Student: Which surface does this antibody Fv cover on its target, a putative SPP1-family phage head-tail adaptor from Bacillaceae?

The target: MNIGRLKHRISLIEEVQTETTNGFKQKEWVEVKKTWSDIHTYQRSKKVENDKEFEEVTIVFTLRYQTINKNHRIRYQGKDFIIQSVQDKTFEKRFLEVSASEVV

The starting antibody: VH: EVKLLESGPGLVQPSQTLSLTCTVSGFSDDSDSDSWVRQPPGKGLEWIAAITDNGAELYNSALKSRLSINRDTSKSQVFLKMNSLQTEDTAIYFCTRGNLSSGLEYWGPGTMVTVSS VL: DIQMTQSPPSLSASLGDKVTITCQASQDIQILLAWYQQKPGKAPRQLIRYARIPKLGTPSRFSGSGSGRDFSFSISNVASEDIASYYCLQAEPTSTFGAGTKLEIK

The two are predicted to dock like this:
């Protein structure tokens, strides 16, 4: 069994406020750390907006136990994902399962 | 806004057990843990222990055998217990709240603990 | 445990100078490093997180850089209110402070 073999490199990103030369505030997403992950596509759901149906795919990232908070997002292969949940399903403090959805 | 306030015994004798309480109020979206940091007079900062919002306990490895950190969520309090006190444990003890990845953002004013016969 | 080596232990600067403080980690810590200012008799104040990202309210003359094992903190245009001790913190699950740098104005 693949005990903790995490093959994909992902980034945790955080939105920070910066200021332009004209004094305007703007927000940027910056990479705050990289980590190894296993990745699974999990659970599809449908959303209805303006009488159109959209499929929303949830990605589950398996990481080593570490700090992840709600103001982080995941960046992987040029795509950003909003974190929906972070779970230690075994209560062993060894791995986290992070459910996330792609930003469109 | 997060506010922290430490309380402790002030003066204790060697070999006794230190008990400190931190009362935490307010809210921060990006915090995930509470920590204790100490500073002996005239010396630098030393991180001692942390407890995450999920209940994980982390300890400075040099002190781990003497330390216990606990939380009472109903009272918004964090406790530090340190056994077998010695004079070199004399320090200001700070309670902090922050994020394990980004550091210790909110600090209490600290409480002085003197270990003396 | 990770060890943090902070240099120098003290600095003397003139008003308007640029000063630089360094921290070296005993192993790769990516950008998981913060910088703190402590004025005499006060609790520390976080200035910078993730090695380079200032907290809101941090004066723009303070900056941080580095990744991996080698980190720098700089104060440009040093002012009298910058008299303080400065510390780096490795912010892994367990944390380690550097030994500190005392800044004095001559």
């Amino acid at each position: 069994m693949n005990i903790g073999r995490l093959k994909h490199r992902i980034s945790l990103i955080e939105e920070v406020q910066t200021e332009t030369t004209n004094g305007f505030k703007q927000k940027e997403w910056v990479e705050v750390k990289k980590t190894w992950s296993d990745i699974h596509t999990y659970q599809r759901s449908k959303k209805v907006e303006n009488d159109k149906e959209f499929e929303e795919v949830t990605i589950v990232f398996t990481l080593r136990y570490q700090t992840i908070n709600k103001n982080h997002r995941i960046r992987y292969q040029g795509k950003d994902f909003i974190i929906q949940s972070v779970q230690d399903k075994t209560f062993e403090k060894r791995f986290l399962e992070v459910s996330a959805s792609e930003v469109v | 806004e997060v506010k922290l306030l430490e309380s402790g015994p002030g003066l204790v004798q060697p070999s006794q057990t230190l008990s400190l309480t931190c009362t935490v109020s307010g809210f921060s979206d990006d915090s995930d843990s509470d920590s204790w940091v100490r500073q002996p007079p005239g010396k630098g900062l030393e991180w001692i222990a942390a407890i995450t919002d999920n209940g994980a306990e982390l300890y400075n490895s040099a002190l781990k055998s003497r330390l216990s950190i606990n939380r009472d969520t109903s009272k918004s309090q964090v406790f530090l217990k340190m056994n077998s006190l010695q004079t070199e444990d004399t320090a200001i003890y700070f309670c902090t709240r922050g994020n394990l990845s980004s550091g210790l953002e909110y600090w209490g004013p600290g409480t002085m603990v003197t270990v003396s016969s | 445990d990770i060890q943090m080596t902070q240099s120098p232990p003290s600095l003397s600067a003139s008003l308007g100078d640029k000063v630089t403080i360094t921290c070296q980690a005993s192993q790769d810590i990516q950008i998981l490093l913060a910088w703190y200012q402590q004025k005499p008799g006060k609790a520390p104040r976080q200035l910078i997180r993730y090695a380079r990202i200032p907290k809101l309210g941090t004066p723009s003359r303070f900056s941080g850089s580095g990744s991996g094992r080698d980190f720098s903190f700089s104060i440009s245009n040093v002012a009298s209110e910058d008299i303080a001790s400065y510390y780096c913190l490795q912010a892994e699950p367990t944390s380690t402070f550097g030994a500190g740098t005392k800044l004095e104005i001559k």

Tutor: It covers strands bearing Glu14, Val16, Val32 and Lys33, mainly with the light chain, and a loop bearing Thr67 to Lys70 with the heavy chain. Numbering is sequential along each chain. All structures and binding changes here come from a computational model, not from measurement. Each variant is compared with the template, the best design so far.

Student: What happens with aspartate in place of heavy-chain Asn99 and arginine in place of light-chain Tyr50?

Tutor: That variant is predicted to bind far more weakly. Asn99, in CDR-H3, only grazes target Asn69, while Tyr50, in CDR-L2, hydrogen-bonds to target Glu14 and rests against it and Val32. Losing that ring may matter, but the variant has no reliable pose, and neither mutation can be blamed alone.

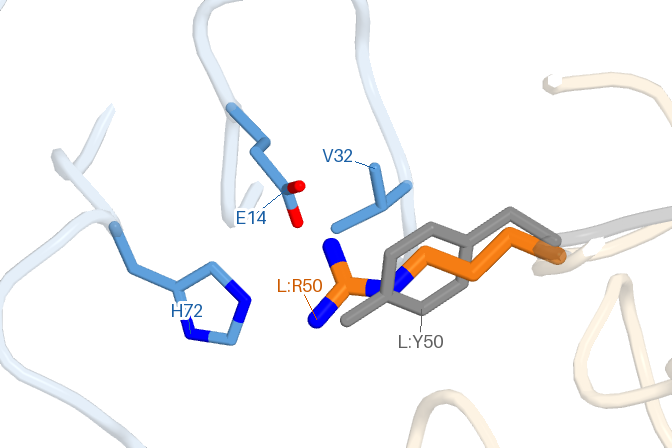
Arginine in place of light-chain Tyr50, overlaid on the template's pose near target Glu14, Val32 and His72, with the old side chain gray, the new orange and target residues blue. Only one of the repeated predictions is pictured each time, with dashes for its possible hydrogen bonds; the text counts only contacts that most of the models share.

Student: And glutamate in place of light-chain Gln30?

Tutor: It is predicted to be very harmful. This CDR-L1 glutamine lies against target Lys33 and hydrogen-bonds to the backbone of Lys34. Nearby lysines might seem to invite an acid, but glutamate cannot donate a hydrogen bond as the amide can. That explanation is tentative, since the variant's placement is uncertain.

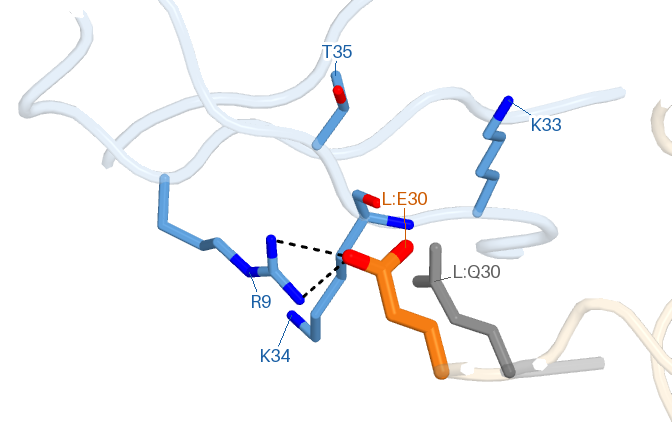
Glutamate in place of light-chain Gln30, near target Lys33 and Lys34.

Student: What about glycine in place of light-chain Tyr50, with phenylalanine in place of light-chain Leu56?

Tutor: Together they are predicted to impair binding severely, and no trustworthy pose emerges. Leu56 only brushes target Gln17, so I suspect the glycine more: it removes both the ring and the hydroxyl at Glu14.

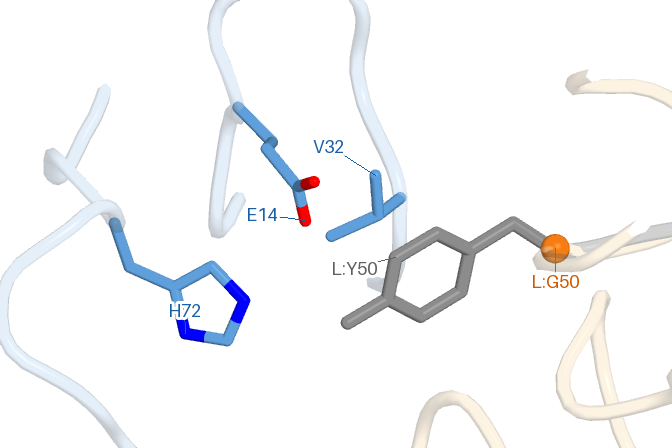
Glycine in place of light-chain Tyr50, overlaid on the template's pose near target Glu14 and Val32.

Student: Glutamine in place of heavy-chain Ser101, and serine in place of light-chain Gln30?

Tutor: Much weaker binding is predicted. Ser101, in CDR-H3, hardly reaches target Lys33. Serine at light-chain 30 may be too short to keep the bond to the Lys34 backbone, but with paired mutations and an unresolved pose, the cause stays open.

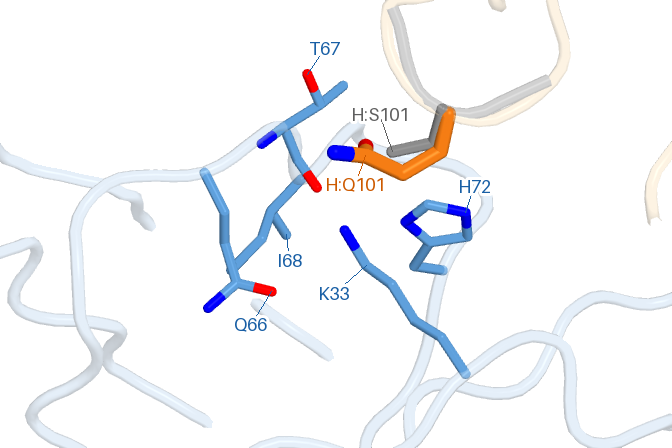
Glutamine in place of heavy-chain Ser101, overlaid on the template's pose near target Lys33, Thr67 and His72.

Student: How about leucine in place of light-chain Ile31 and tyrosine in place of light-chain Arg49?

Tutor: The pair is predicted to be harmful. Ile31 sits against target Val32, and Arg49, a framework residue, forms a salt bridge with target Glu14. Tyrosine cannot supply that positive charge, a plausible cost, though the new contacts are uncertain.

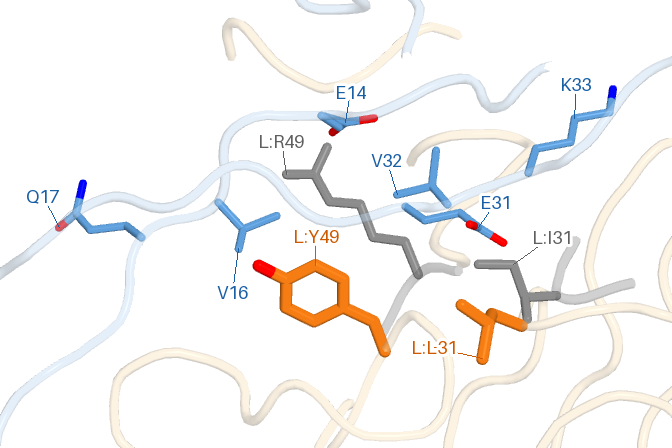
Leucine and tyrosine in place of light-chain Ile31 and Arg49, near target Glu14, Val16 and Val32.

Student: Leucine in place of heavy-chain Asp30, with histidine in place of light-chain Tyr50?

Tutor: This variant is predicted to bind more weakly, again without a dependable pose. Asp30, in CDR-H1, skims target Asn69 and Asn71. Histidine is aromatic and polar, but it may fall short of Glu14 where tyrosine reaches it.

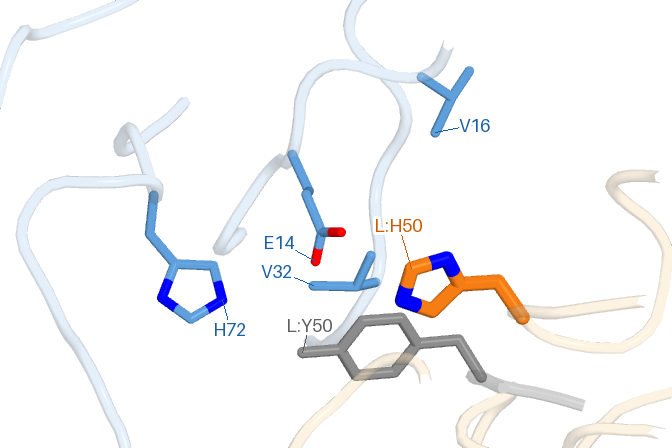
Histidine in place of light-chain Tyr50, near target Glu14, Val16 and Val32.

Student: What does alanine in place of light-chain Ile53 do?

Tutor: It is predicted to impair binding greatly. Ile53, in CDR-L2, covers target Val16, and a lone methyl group would probably leave that nonpolar patch exposed. The model cannot place this variant with confidence.

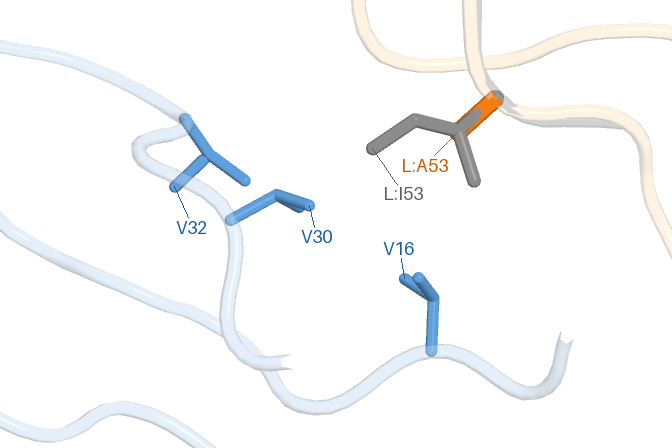
Alanine in place of light-chain Ile53, overlaid on the template's pose near target Val16, Val30 and Val32.

Student: And phenylalanine in place of light-chain Leu32, with leucine in place of light-chain Ile53?

Tutor: That is predicted to be very harmful. The template's Leu32 lies along target Lys33, and its Ile53 against Val16. Both positions stay hydrophobic, so shape may be the trouble, but there is no firm pose to show where.

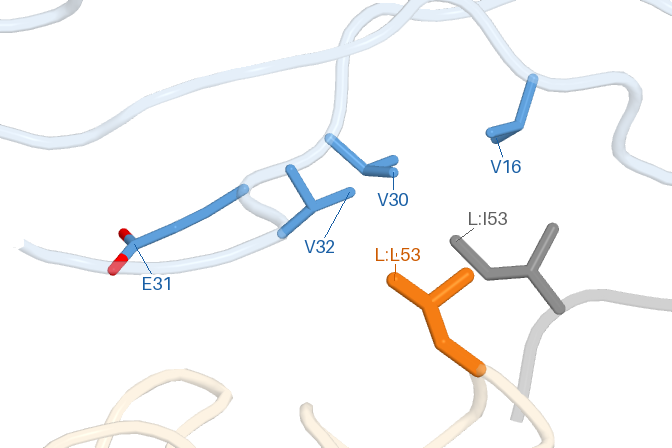
Leucine in place of light-chain Ile53, near target Val16, Val30 and Val32.

Student: What about phenylalanine in place of light-chain Leu32 by itself?

Tutor: It too is predicted to bind far more weakly, with its pose in doubt. The space beside target Lys33 may be too tight for a ring. This mutation could account for the previous result, leaving leucine at light-chain 53 unjudged.

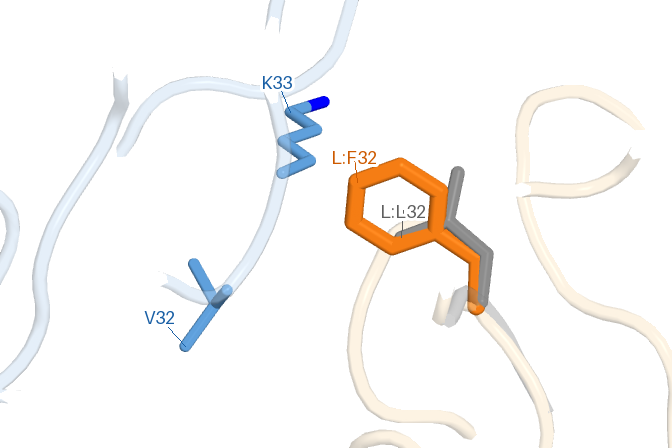
Phenylalanine in place of light-chain Leu32, overlaid on the template's pose near target Val32 and Lys33.

Student: Valine in place of light-chain Ile31?

Tutor: The mutation is predicted to impair binding. Valine is one carbon smaller and might meet target Val32 less fully, although no reliable pose confirms it.

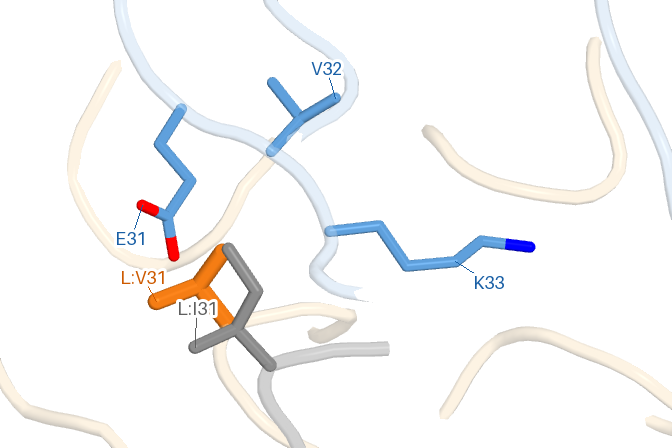
Valine in place of light-chain Ile31, near target Val32 and Lys33.

Student: What about leucine in place of heavy-chain Asn54 and methionine in place of heavy-chain Ser101?

Tutor: This variant is predicted to bind far more tightly and becomes the template. Where serine hardly reached target Lys33, methionine nestles among Leu12, Val32, Lys33 and His72. In CDR-H2, Asn54 had no steady contact, and leucine just grazes target Tyr65. A flexible, nonpolar side chain filling a hollow seems the likelier cause, though the two mutations are not separated.

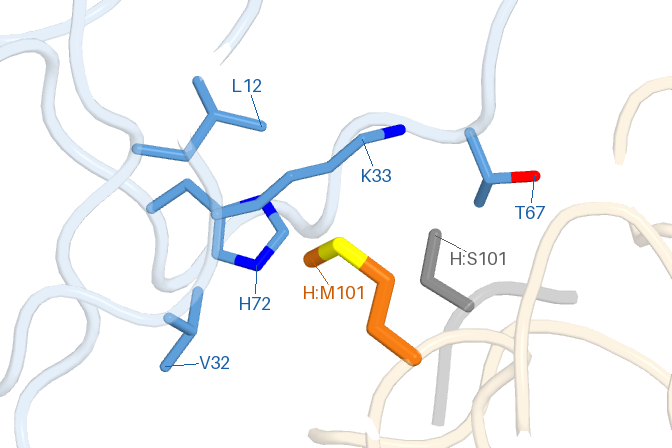
Methionine in place of heavy-chain Ser101, among target Leu12, Val32, Lys33 and His72.

Student: Glutamate in place of heavy-chain Asn99, and valine in place of light-chain Leu56?

Tutor: They are predicted to be harmful, so the template stays. Glutamate trades a faint touch on target Asn69 for a hydrogen bond to His72, but brings its negative charge close to Glu14. Valine meets target Gln17 more fully than leucine did, and light-chain Tyr50 picks up Val16. Repulsion may outweigh those additions, which would also fit the earlier aspartate at heavy-chain 99.

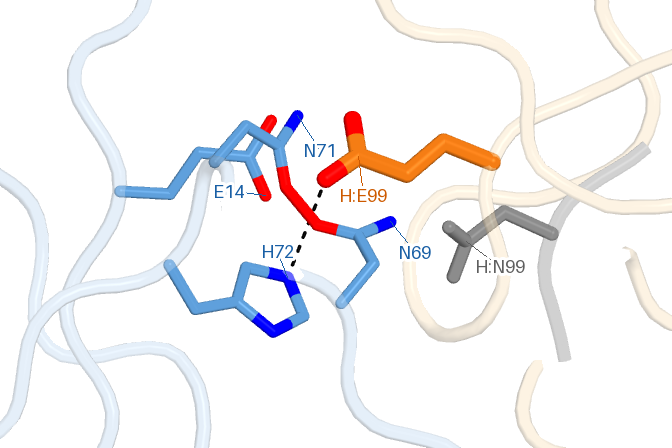
Glutamate in place of heavy-chain Asn99, near target Glu14, Asn69 and His72.

Student: And asparagine in place of heavy-chain Ser31, with valine in place of light-chain Leu32?

Tutor: These are predicted to improve binding, and both carry forward. Ser31, in CDR-H1, had no steady partner, whereas asparagine settles against target Asn69, with a backbone hydrogen bond. Valine keeps leucine's contact with target Lys33, consistent with a site that suits compact side chains. Heavy-chain Leu100 also gains contact with target Thr67, and light-chain Glu92 with Gln66. Either mutation could be responsible.

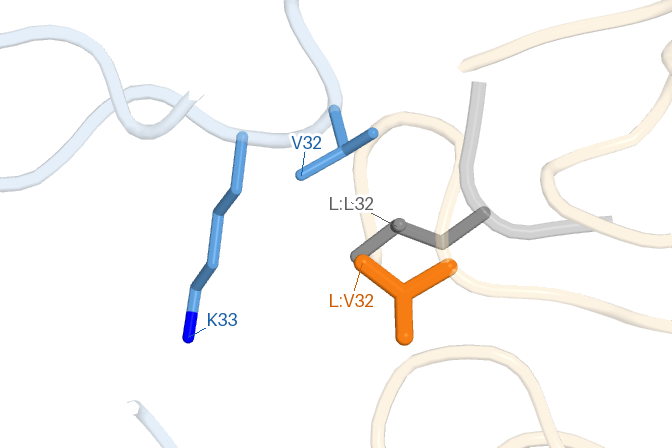
Valine in place of light-chain Leu32, beside target Val32 and Lys33.

Student: What does tryptophan in place of heavy-chain Asp53 do?

Tutor: Tighter binding is predicted, making this the new template. The CDR-H2 aspartate scarcely met target Asn69. Tryptophan spreads over Asn69, Lys70 and Val86 and hydrogen-bonds to the backbone of Ile68, while heavy-chain Asn99 closes onto Asn69. A broad ring with its own hydrogen-bond donor appears to suit this loop.

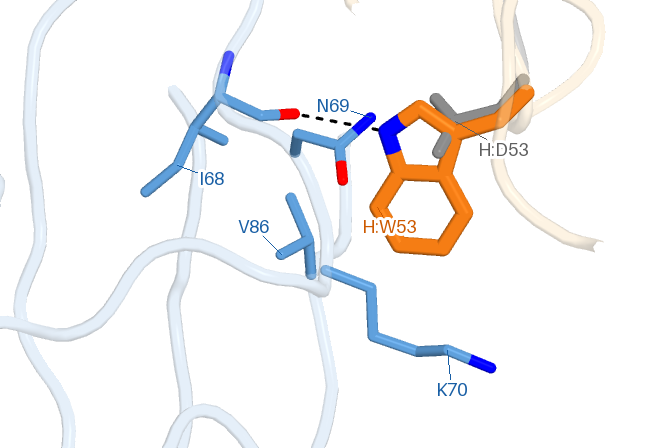
Tryptophan in place of heavy-chain Asp53, among target Ile68, Asn69, Lys70 and Val86.

Student: And phenylalanine in place of light-chain Tyr50?

Tutor: It is predicted to impair binding and is not kept. The ring still lies against target Glu14 and Val32, and adds Val16, but the hydrogen bond to Glu14 is gone. Target Asn69 also gains packing from heavy-chain Asn31 and loses it from Asn99. Since only the hydroxyl is removed, its bond probably matters.

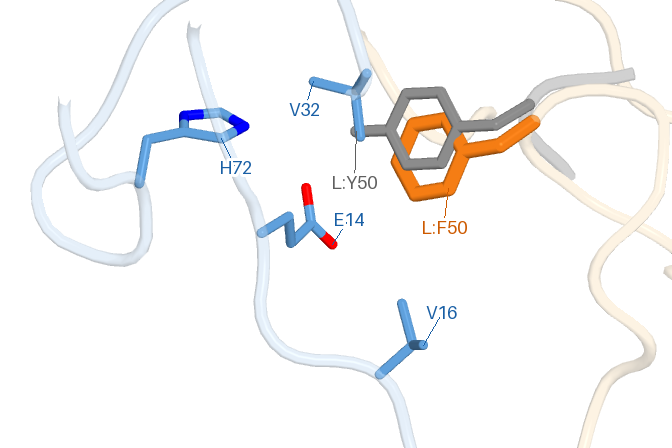
Phenylalanine in place of light-chain Tyr50, near target Glu14, Val16 and Val32.

Student: Which design is best overall?

Tutor: The one carrying heavy-chain Asn31, Trp53, Leu54 and Met101 and light-chain Val32. It is predicted to bind far more tightly than the start, with a confidently modelled interface.

Its sequence: VH: EVKLLESGPGLVQPSQTLSLTCTVSGFSDDNDSDSWVRQPPGKGLEWIAAITWLGAELYNSALKSRLSINRDTSKSQVFLKMNSLQTEDTAIYFCTRGNLMSGLEYWGPGTMVTVSS VL: DIQMTQSPPSLSASLGDKVTITCQASQDIQIVLAWYQQKPGKAPRQLIRYARIPKLGTPSRFSGSGSGRDFSFSISNVASEDIASYYCLQAEPTSTFGAGTKLEIK

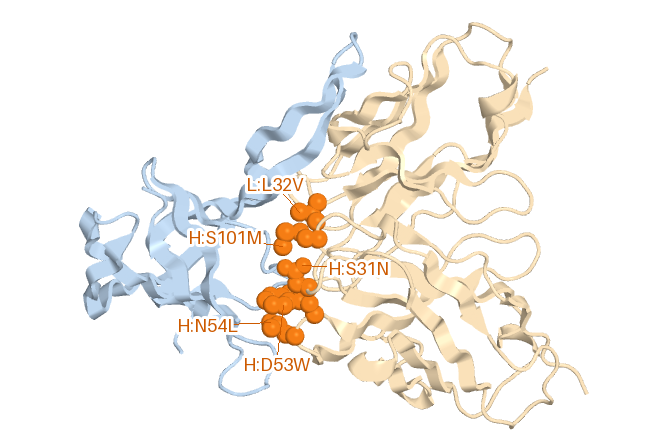
The whole final complex, with the target pale blue, the antibody pale orange and side chains that differ from the start as orange spheres.

Student: So what does this target want from a binder?

Tutor: On the strands, the predictions favor keeping light-chain Arg49 and Tyr50, a positive charge and a hydroxyl for target Glu14, and light-chain Gln30, an amide for the Lys34 backbone. They favor isoleucine at light-chain 31 and 53 against target Val32 and Val16, and a compact aliphatic residue at light-chain 32 beside Lys33, with which light-chain Glu92 forms a salt bridge in the best design.

In the heavy chain, they favor tryptophan at 53 across the target's Ile68 to Lys70 loop. Methionine at 101, reaching target Leu12 and His72, and asparagine at 31, by target Asn69, also look suitable, though each arrives with a second mutation.

They argue against shrinking either light-chain isoleucine, putting a bulky ring at light-chain 32, replacing light-chain Tyr50, or placing an acid at light-chain 30 or, less certainly, at heavy-chain 99 beside target Glu14.